# An antibody Fv against a Scalindua KTSC domain-containing protein

Target sequence: MKTCNITDFMGIITPWLSSDYLRRVYKDDKGHLLLEFRDGVKDVYQIEDCTDEQLKEVLVGFKEKGIQVEE

Starting heavy-chain and light-chain variable domains: VH: QVQLVESGGGVVQPGRSLRLSCAASGFTFDRSIMHWVRQAPGKGLEWVAVISYDGKRKSYIESVKGRFTISRDNSKNTLYLQMNSLRVEDTAVYYCALSIDEDKFTLSNWGQGTLVTVSS VL: DVVMTQSPLSLAVTLGQPASISCRSTQSLLLFGNFTLLNWFQQRPGQSPRRLIYKASERASGVPDRFSGSESGTDFTLKISRVEAEDVGLYYCMQSLQVPYTFGQGTKVEIK

A model of the two together, with the target as the first chain:
Amino acid sequence: MKTCNITDFMGIITPWLSSDYLRRVYKDDKGHLLLEFRDGVKDVYQIEDCTDEQLKEVLVGFKEKGIQVEE
Amino acid sequence: QVQLVESGGGVVQPGRSLRLSCAASGFTFDRSIMHWVRQAPGKGLEWVAVISYDGKRKSYIESVKGRFTISRDNSKNTLYLQMNSLRVEDTAVYYCALSIDEDKFTLSNWGQGTLVTVSS
Amino acid sequence: DVVMTQSPLSLAVTLGQPASISCRSTQSLLLFGNFTLLNWFQQRPGQSPRRLIYKASERASGVPDRFSGSESGTDFTLKISRVEAEDVGLYYCMQSLQVPYTFGQGTKVEIK
Repeated sequence: MKTCNITDFMGIITPWLSSDYLRRVYKDDKGHLLLEFRDGVKDVYQIEDCTDEQLKEVLVGFKEKGIQVEE
Repeated sequence: QVQLVESGGGVVQPGRSLRLSCAASGFTFDRSIMHWVRQAPGKGLEWVAVISYDGKRKSYIESVKGRFTISRDNSKNTLYLQMNSLRVEDTAVYYCALSIDEDKFTLSNWGQGTLVTVSS
Repeated sequence: DVVMTQSPLSLAVTLGQPASISCRSTQSLLLFGNFTLLNWFQQRPGQSPRRLIYKASERASGVPDRFSGSESGTDFTLKISRVEAEDVGLYYCMQSLQVPYTFGQGTKVEIK
């Protein structure tokens, strides 16, 4: 699990922010963001400076890029 | 202190190959996303490629796909660019660059660059 | 691909006077509702680039406060409040919303 702020997370994820790389994204019951890549890698992030509302915006952003999002 | 040092540039004929290296120190290399950016003499900047921290995910500009391969060796803190089938239009200074946690965001630190000249 | 267009491409400024460089994208650079993925870089003569601004308006560490960035829709501006001799060089905007990351053409700043 990686702990970061939202700005770092954006820097990490933007090169891969498409359905070509990401199979699905979801949030667990502890508020962690889980990224499932098509190569079988699963990354888990805790974004320290996100409210629940901001995390919803993150999930919407993934959905807008055509990535499957499950809550 | 973050340091990035590129090497491997030189003068080659079209159709030949070169391998560039970028030696990294002063940060946690295996947790960074690494990039190559180039600049033709007297021209602007052009982003070339990116590689994920574990080396599994890669993306390139269209003009180099199939010819260039970005790679990394995390045990040696080194980024590579294998350049095959070089063309005159690949002539440029090649920079490695990274994103890191505290200074956030893409291309936060750059090396000094290495010159690749492709000419007959 | 997102196209970034800078203007002017060349700018001559009197020492101590303000300078302004514009950059326009062909699409919105917003991510996650409120983060604008627009960056500004400075390249002094004979040197590698360095980052000045990220997220359209955030100064990178060690960048003097005479540099500021702003946005209006898809239009972005880098301002130097009072140009100093060391500010001579090339300035580039870059979008980092999606690969391929793309730069503007660059703006050459000179002292007249």

The target is a KTSC domain-containing protein from Scalindua, or possibly one domain of it. The site centres on the helical stretch from target I6 to T14 and the loop carrying P15, W16 and Y21. Beside these lie strand residues such as K2, F37 and D43, and a helical patch around V58 and F62. At the start, the light chain covers target I6, M10 and that patch, heavy-chain CDR-H2 lies against W16 and the strands, and CDR-H3 sits near T7 and D8.

Every structure and binding outcome here is a computed prediction, with no measurement behind it. Numbering runs sequentially along each chain and follows no antibody scheme. Each variant is built on the best design so far, the incumbent, and compared with it.

## The heavy-chain loops beside target D8 and I12

The first variant combines heavy-chain D54T, D101F and F105Y. In the starting design, D54 grazes target V41, D101 sits near the like charge of target D8, and F105 rests against target T7, M10 and G11. Together the swaps appear favorable to predicted binding, and this variant becomes the incumbent.

Heavy-chain T54 still grazes target V41, F101 lightly meets target D8, and Y105 has no persistent contact. Heavy-chain K56 now reaches target D39, and heavy-chain I100 settles against target G11 and I12. Relief of the repulsion between two aspartates is a plausible reason for the gain, but no swap can be credited on its own.

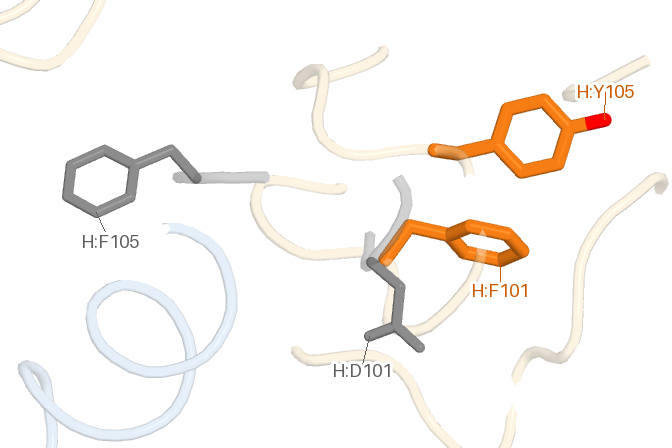
Heavy-chain F105Y and D101F, with the old binder laid onto the new pose and no target residue near enough to draw; in close-ups, old side chains are gray, new ones orange and target residues blue. In every panel, a dashed line is a polar contact in that particular model; the text goes by what most predictions agree on, which may be fewer bonds.

Heavy-chain I100S replaces the CDR-H3 isoleucine that now lies against target G11 and I12. In this variant, predicted recognition of the target is better, and the swap is carried forward.

The serine only brushes target D8 and I12, but its neighbor, heavy-chain F101, gains contact with target K2 and C4, and heavy-chain I33 reaches target P15. A smaller side chain may let the loop settle so that the phenyl ring finds the target's strand. Giving up a hydrophobic contact can pay if nearby residues fit better as a result.

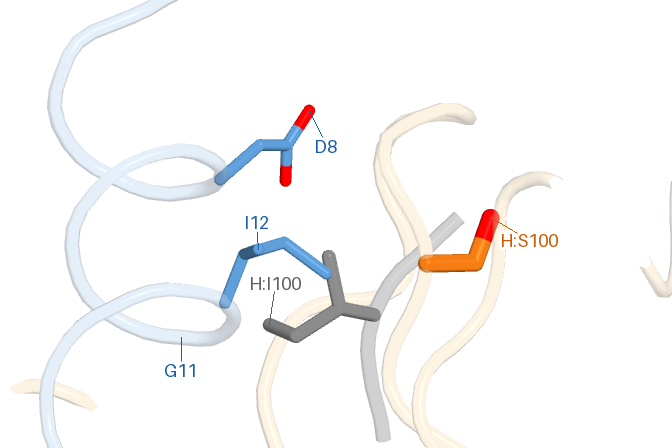
Heavy-chain I100S with target D8, G11 and I12.

## CDR-H1 and CDR-H2 around target P15 and W16

Heavy-chain I33F puts an aromatic ring in place of the CDR-H1 isoleucine that touches target I12 and P15. With this swap, modelled affinity falls sharply, and the incumbent stays.

The phenylalanine keeps target I12 but misses P15. Heavy-chain R57 and K58 both lose their hold on target Y21, and heavy-chain Y105 loses contact with target M10. The ring probably fits this space less well than a compact branched chain, disturbing contacts some distance away.

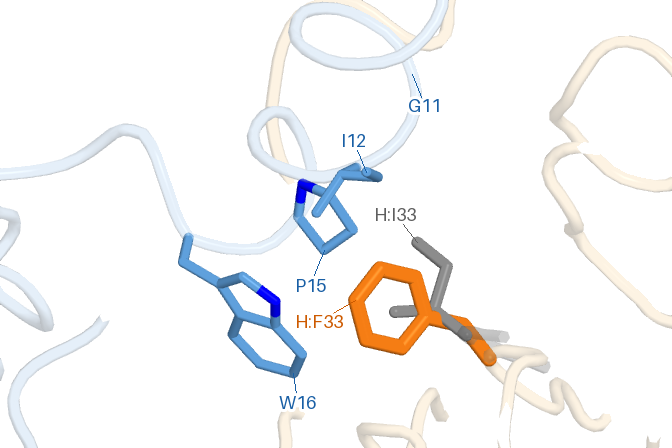
Heavy-chain I33F with target G11, I12, P15 and W16.

Heavy-chain R57P replaces a CDR-H2 arginine that lies along target W16, Y21, F37 and D39 and forms a salt bridge with D39. The swap seems strongly unfavorable to predicted binding and is dropped.

Proline retains only target W16 and F37, and the pose shifts. New contacts appear, including heavy-chain F101 with target F9, while heavy-chain Y53 loses its hydrogen bond to target K2. Arginine likely suits this spot because its long stem can lie against aromatic rings while its tip pairs with an acid. Proline has neither the reach nor the charge, and it also constrains the backbone.

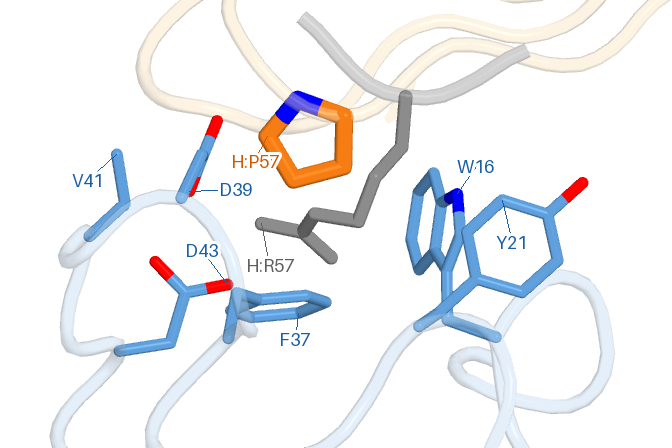
Heavy-chain R57P with target W16, Y21, F37, D39, V41 and D43.

## CDR-H3 and CDR-L1 along the target helix

Heavy-chain S100D adds a negative charge where the serine brushes target D8 and I12. Recognition of the target is predicted to be poorer, so the serine stays.

The aspartate makes the same glancing contacts, so the contact pattern does not explain the loss. An acid may be unwelcome this close to target D8, or costly to strip of water beside target I12.

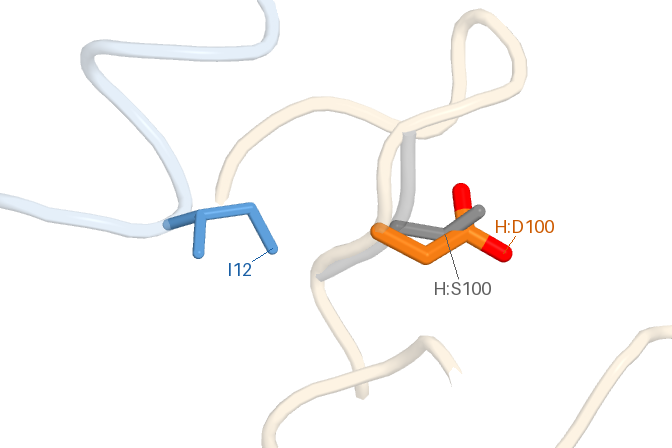
Heavy-chain S100D with target I12.

Light-chain L37Y enlarges a CDR-L1 leucine that rests on target M10. With this swap, computed affinity falls, and the leucine is retained.

The tyrosine meets target G11 and T14 instead of M10, and the pose shifts. Heavy-chain I33 trades target P15 for I13 and W16, and heavy-chain Y53 lets go of target K2. The longer, rigid side chain probably cannot occupy the leucine's place against the methionine without moving the whole binder.

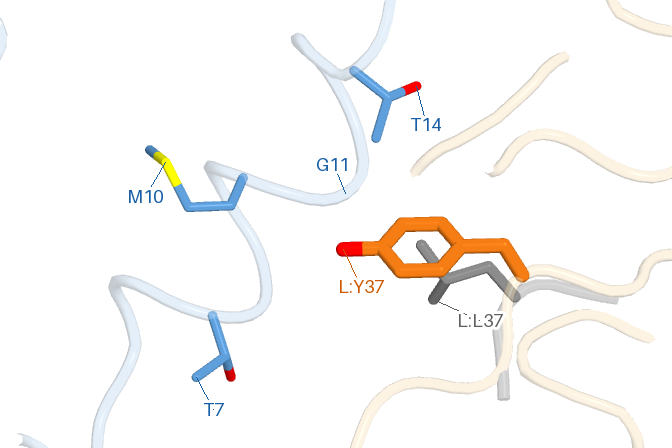
Light-chain L37Y with target T7, M10, G11 and T14.

Heavy-chain S99R lengthens a CDR-H3 residue that makes only faint contact with target G11 and I12. In the model, the swap appears highly unfavorable to binding, and it is not kept.

The arginine hydrogen-bonds to the backbone of target G11 and lies against G11 and P15. Meanwhile, heavy-chain Y53 loses its hydrogen bond to target D43, heavy-chain K56 leaves target D39, and heavy-chain R57 leaves target Y21. Fitting a large charged group here seems to cost CDR-H2 more than the new bond returns.

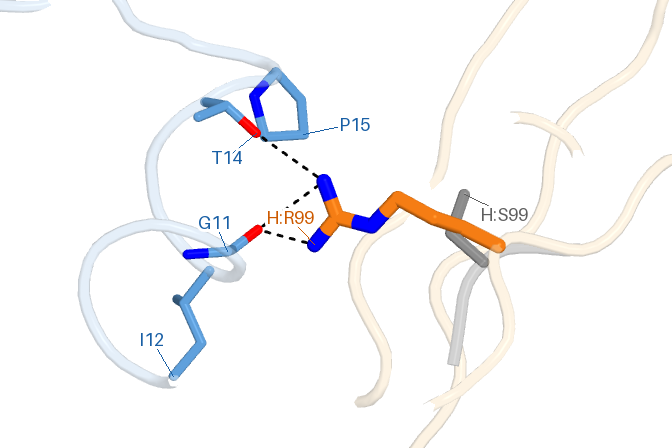
Heavy-chain S99R with target G11, I12, T14 and P15, the old binder laid onto the new pose.

## CDR-H2 and its neighbors

The next variant combines heavy-chain I33F, Y53W and R57P. In the incumbent, I33 touches target I12 and P15, Y53 hydrogen-bonds to target K2 and D43, and R57 spans target W16, Y21 and F37 while pairing with D39. Predicted recognition is far poorer, and the incumbent stands.

In a shifted pose, heavy-chain F33 meets target I12, I13 and W16, the new tryptophan leans on target D43 without either hydrogen bond, and the proline keeps target W16 and F37. Heavy-chain F101 loses target K2 and C4. Since I33F and R57P are each strongly unfavorable alone in the predictions, the share of Y53W cannot be judged.

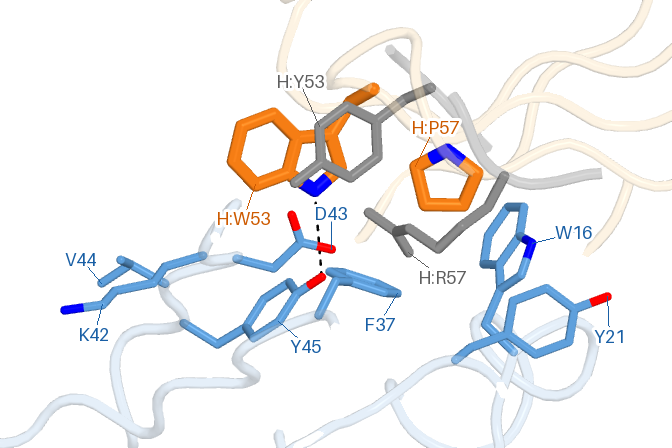
Heavy-chain R57P and Y53W with target W16, Y21, F37, K42, D43, V44 and Y45.

Heavy-chain I51W changes an isoleucine that just skims target W16. With this swap, expected affinity falls steeply, and the variant is set aside.

The tryptophan finds no lasting partner on the target. Heavy-chain R57 gains a salt bridge to target D43 and heavy-chain S59 a hydrogen bond to target Y21, but heavy-chain I33 and V50 both lose target P15, and heavy-chain Y53 loses its bond to target D43. Position 51 probably supports the loop from within, so extra bulk would move the residues that face outward.

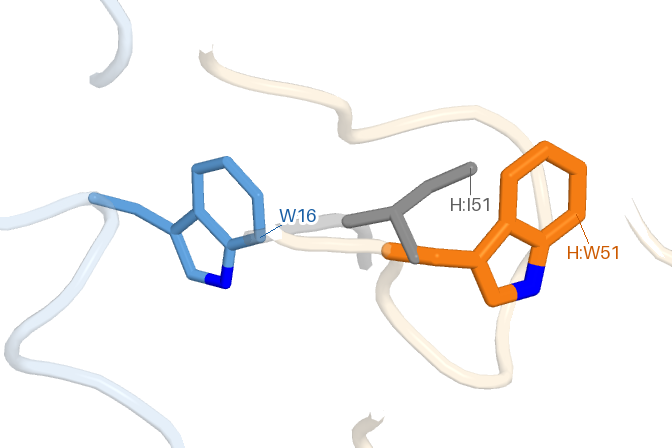
Heavy-chain I51W with target W16.

Heavy-chain I33D, V50S and S99D come as a set. Beforehand, I33 touches target I12 and P15, V50 touches target P15 and W16, and S99 skims target G11 and I12. The combination seems unfavorable to predicted binding and is not carried forward.

Heavy-chain D33 hydrogen-bonds to target W16, S50 keeps only that tryptophan, and D99 grazes target G11 and P15. Heavy-chain K104 gains a salt bridge with target D8, while heavy-chain Y53 and F101 lose target K2. Polar groups may be a poor exchange for the nonpolar cover over target I12 and P15, though the swaps cannot be separated.

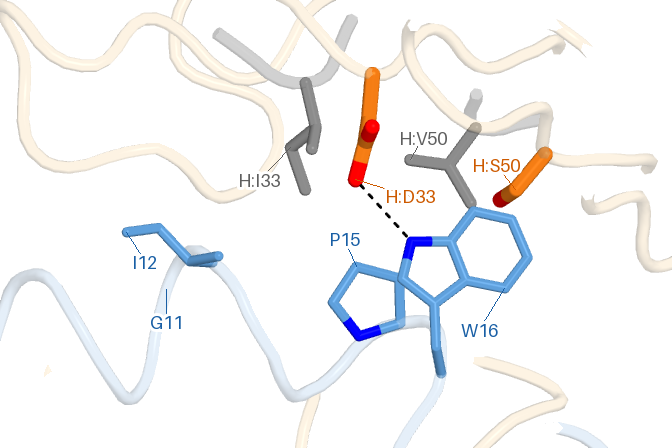
Heavy-chain I33D and V50S with target G11, I12, P15 and W16.

## CDR-H1 near target I12

Heavy-chain I33M offers a flexible, unbranched side chain where isoleucine meets target I12 and P15. Modelled recognition is poorer, and the isoleucine remains.

Methionine keeps both contacts and adds target W16, so lost contacts cannot account for the result. Its flexibility may make it costlier to hold in place. Taken with I33F, this suggests that shape matters here as well as hydrophobicity.

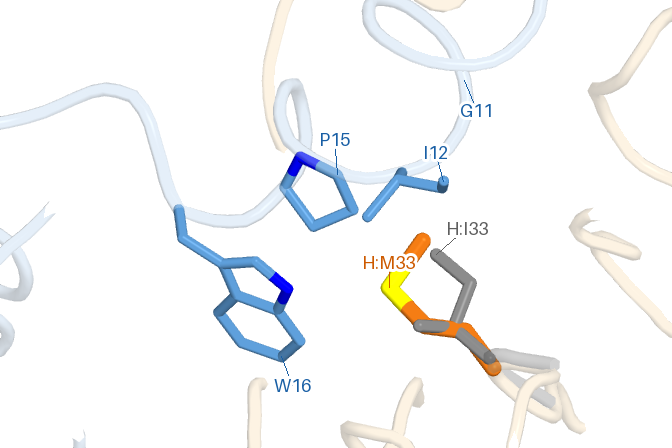
Heavy-chain I33M with target G11, I12, P15 and W16.

Heavy-chain R31I replaces an arginine in loose contact with target K2, T3 and I12. With this swap, predicted affinity rises, and the variant becomes the incumbent.

The isoleucine only grazes target I12, and no new contact explains the gain. Removing a positive charge from the vicinity of target K2 may help, as may losing a long, mobile side chain that has no firm partner.

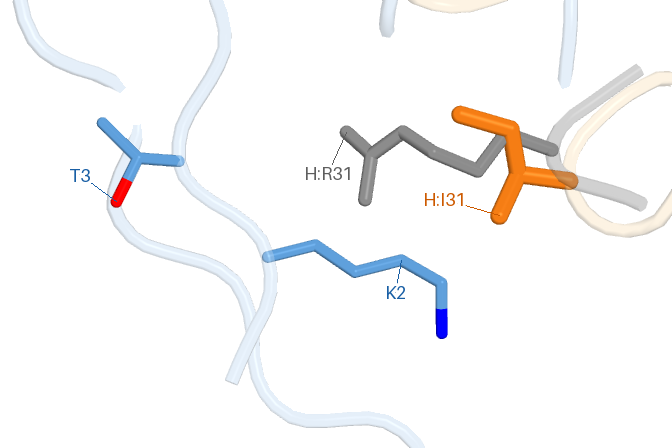
Heavy-chain R31I with target K2 and T3.

## Around target T7 and D8

Heavy-chain S100R puts a positive charge in place of the serine that skims target D8 and I12. The swap appears unfavorable to computed binding, so the serine is kept.

The arginine brushes target I12 and forms no salt bridge with D8. Heavy-chain D103 moves away from the like charge of target D8, but heavy-chain F101 also loses that residue, and heavy-chain I33 loses target P15. With isoleucine, aspartate and arginine all behind serine, this position seems to prefer something small and uncharged.

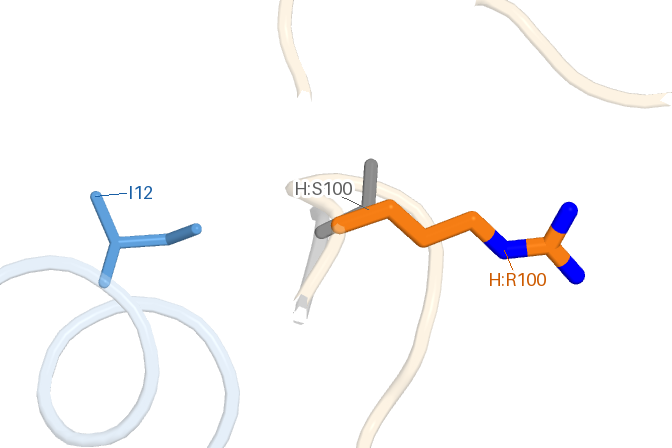
Heavy-chain S100R with target I12.

Light-chain Y54K changes a framework tyrosine that rests against target T7. In this variant, predicted recognition is poorer, and the incumbent holds.

The lysine hardly reaches target T7, and heavy-chain F101 loses contact with target D8. A flat ring probably gives the threonine a firmer surface than a mobile, charged chain can.

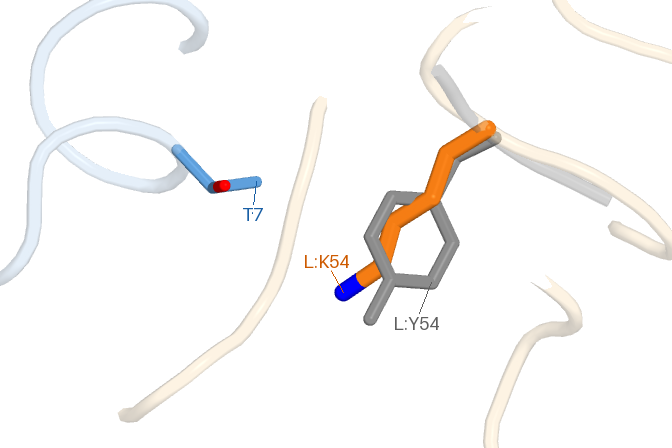
Light-chain Y54K with target T7.

## The nonpolar surface from target I6 to W16

Heavy-chain I33Y, V50A and S100R are combined. In the incumbent, I33 touches target I12 and P15, V50 covers target P15 and W16, and S100 lightly meets target D8 and I12. With these swaps, modelled affinity falls a long way, and none is kept.

Heavy-chain Y33 spreads across target F9, I12, I13 and W16, A50 keeps only W16, and R100 skims I12. Heavy-chain K104 pairs with target D8, but heavy-chain Y53 loses packing against target K2, and heavy-chain F101 leaves K2 and C4. Positions 33 and 50 both give up target P15, which may contribute. S100R is predicted to be unfavorable alone, and the rest of the loss cannot be assigned.

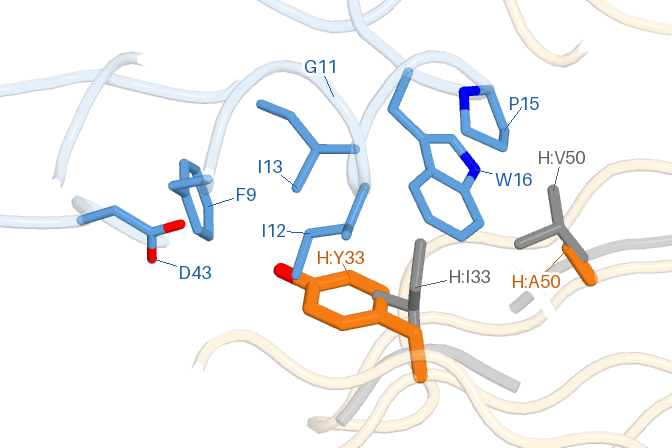
Heavy-chain I33Y and V50A with target F9, G11, I12, I13, P15, W16 and D43.

Light-chain F32R replaces the CDR-L1 phenylalanine nestled among target I6, F9, M10, V58, G61 and F62. The swap seems severely unfavorable to predicted binding and is dropped.

The variant yields no reliable pose, so its contacts cannot be described. The likely reason is that a charged group is a poor substitute for a phenyl ring in this hydrophobic pocket.

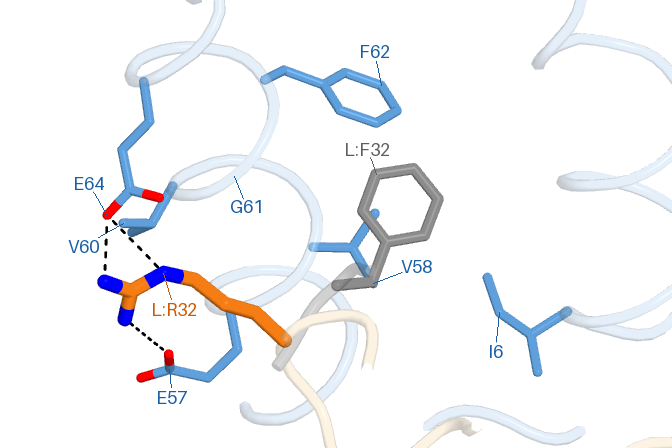
Light-chain F32R with target I6, E57, V58, V60, G61, F62 and E64.

## The resulting design

The best design overall carries heavy-chain R31I, D54T, I100S, D101F and F105Y, with the light chain unchanged. It is predicted to bind far better than the starting design, and its interface is modelled with confidence.

Its sequences: VH: QVQLVESGGGVVQPGRSLRLSCAASGFTFDISIMHWVRQAPGKGLEWVAVISYTGKRKSYIESVKGRFTISRDNSKNTLYLQMNSLRVEDTAVYYCALSSFEDKYTLSNWGQGTLVTVSS VL: DVVMTQSPLSLAVTLGQPASISCRSTQSLLLFGNFTLLNWFQQRPGQSPRRLIYKASERASGVPDRFSGSESGTDFTLKISRVEAEDVGLYYCMQSLQVPYTFGQGTKVEIK

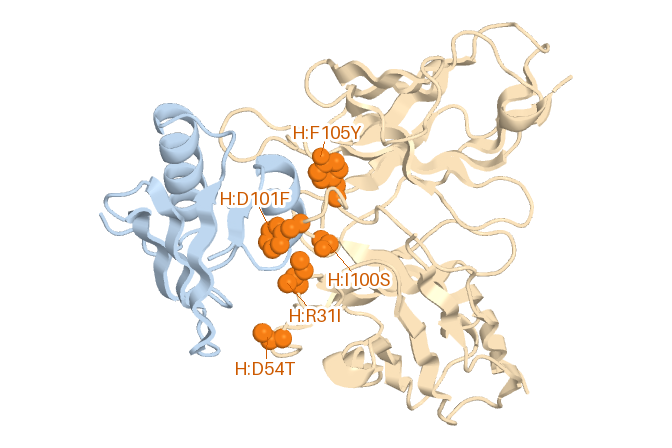
The whole final complex, with the target pale blue, the binder pale orange and the side chains that differ from the start as orange spheres.

## What this target wants from a binder

The predictions favor a hydrophobic light-chain surface, with F32 in the pocket between target I6, F9, M10, V58 and F62, and L31, F35 and L37 around target M10. Light-chain Y54 supplies a ring against target T7. Hydrogen bonds from light-chain K55 to target T7, and from light-chain S96 and Y101 to target T14, are also present, though no swap tests them.

On the heavy chain, they favor compact, branched I33 and V50 over target I12, P15 and W16. Heavy-chain Y53 bonds to target K2 and D43, and heavy-chain R57 provides both length against the target's aromatic residues and charge for target D39. In CDR-H3, the favored arrangement is small, neutral side chains at 99 and 100 beside F101, which reaches target K2, C4, D8, I12 and Y45. At heavy-chain 31, isoleucine is preferred to arginine.

The predictions disfavor extra bulk at heavy-chain 33, 51 and 99 or light-chain 37, proline at heavy-chain 57, either charge at heavy-chain 100, and a positive charge in place of the light-chain rings at 32 and 54. Added contacts tend not to help when they come at the expense of the hold on target K2, P15 or Y21.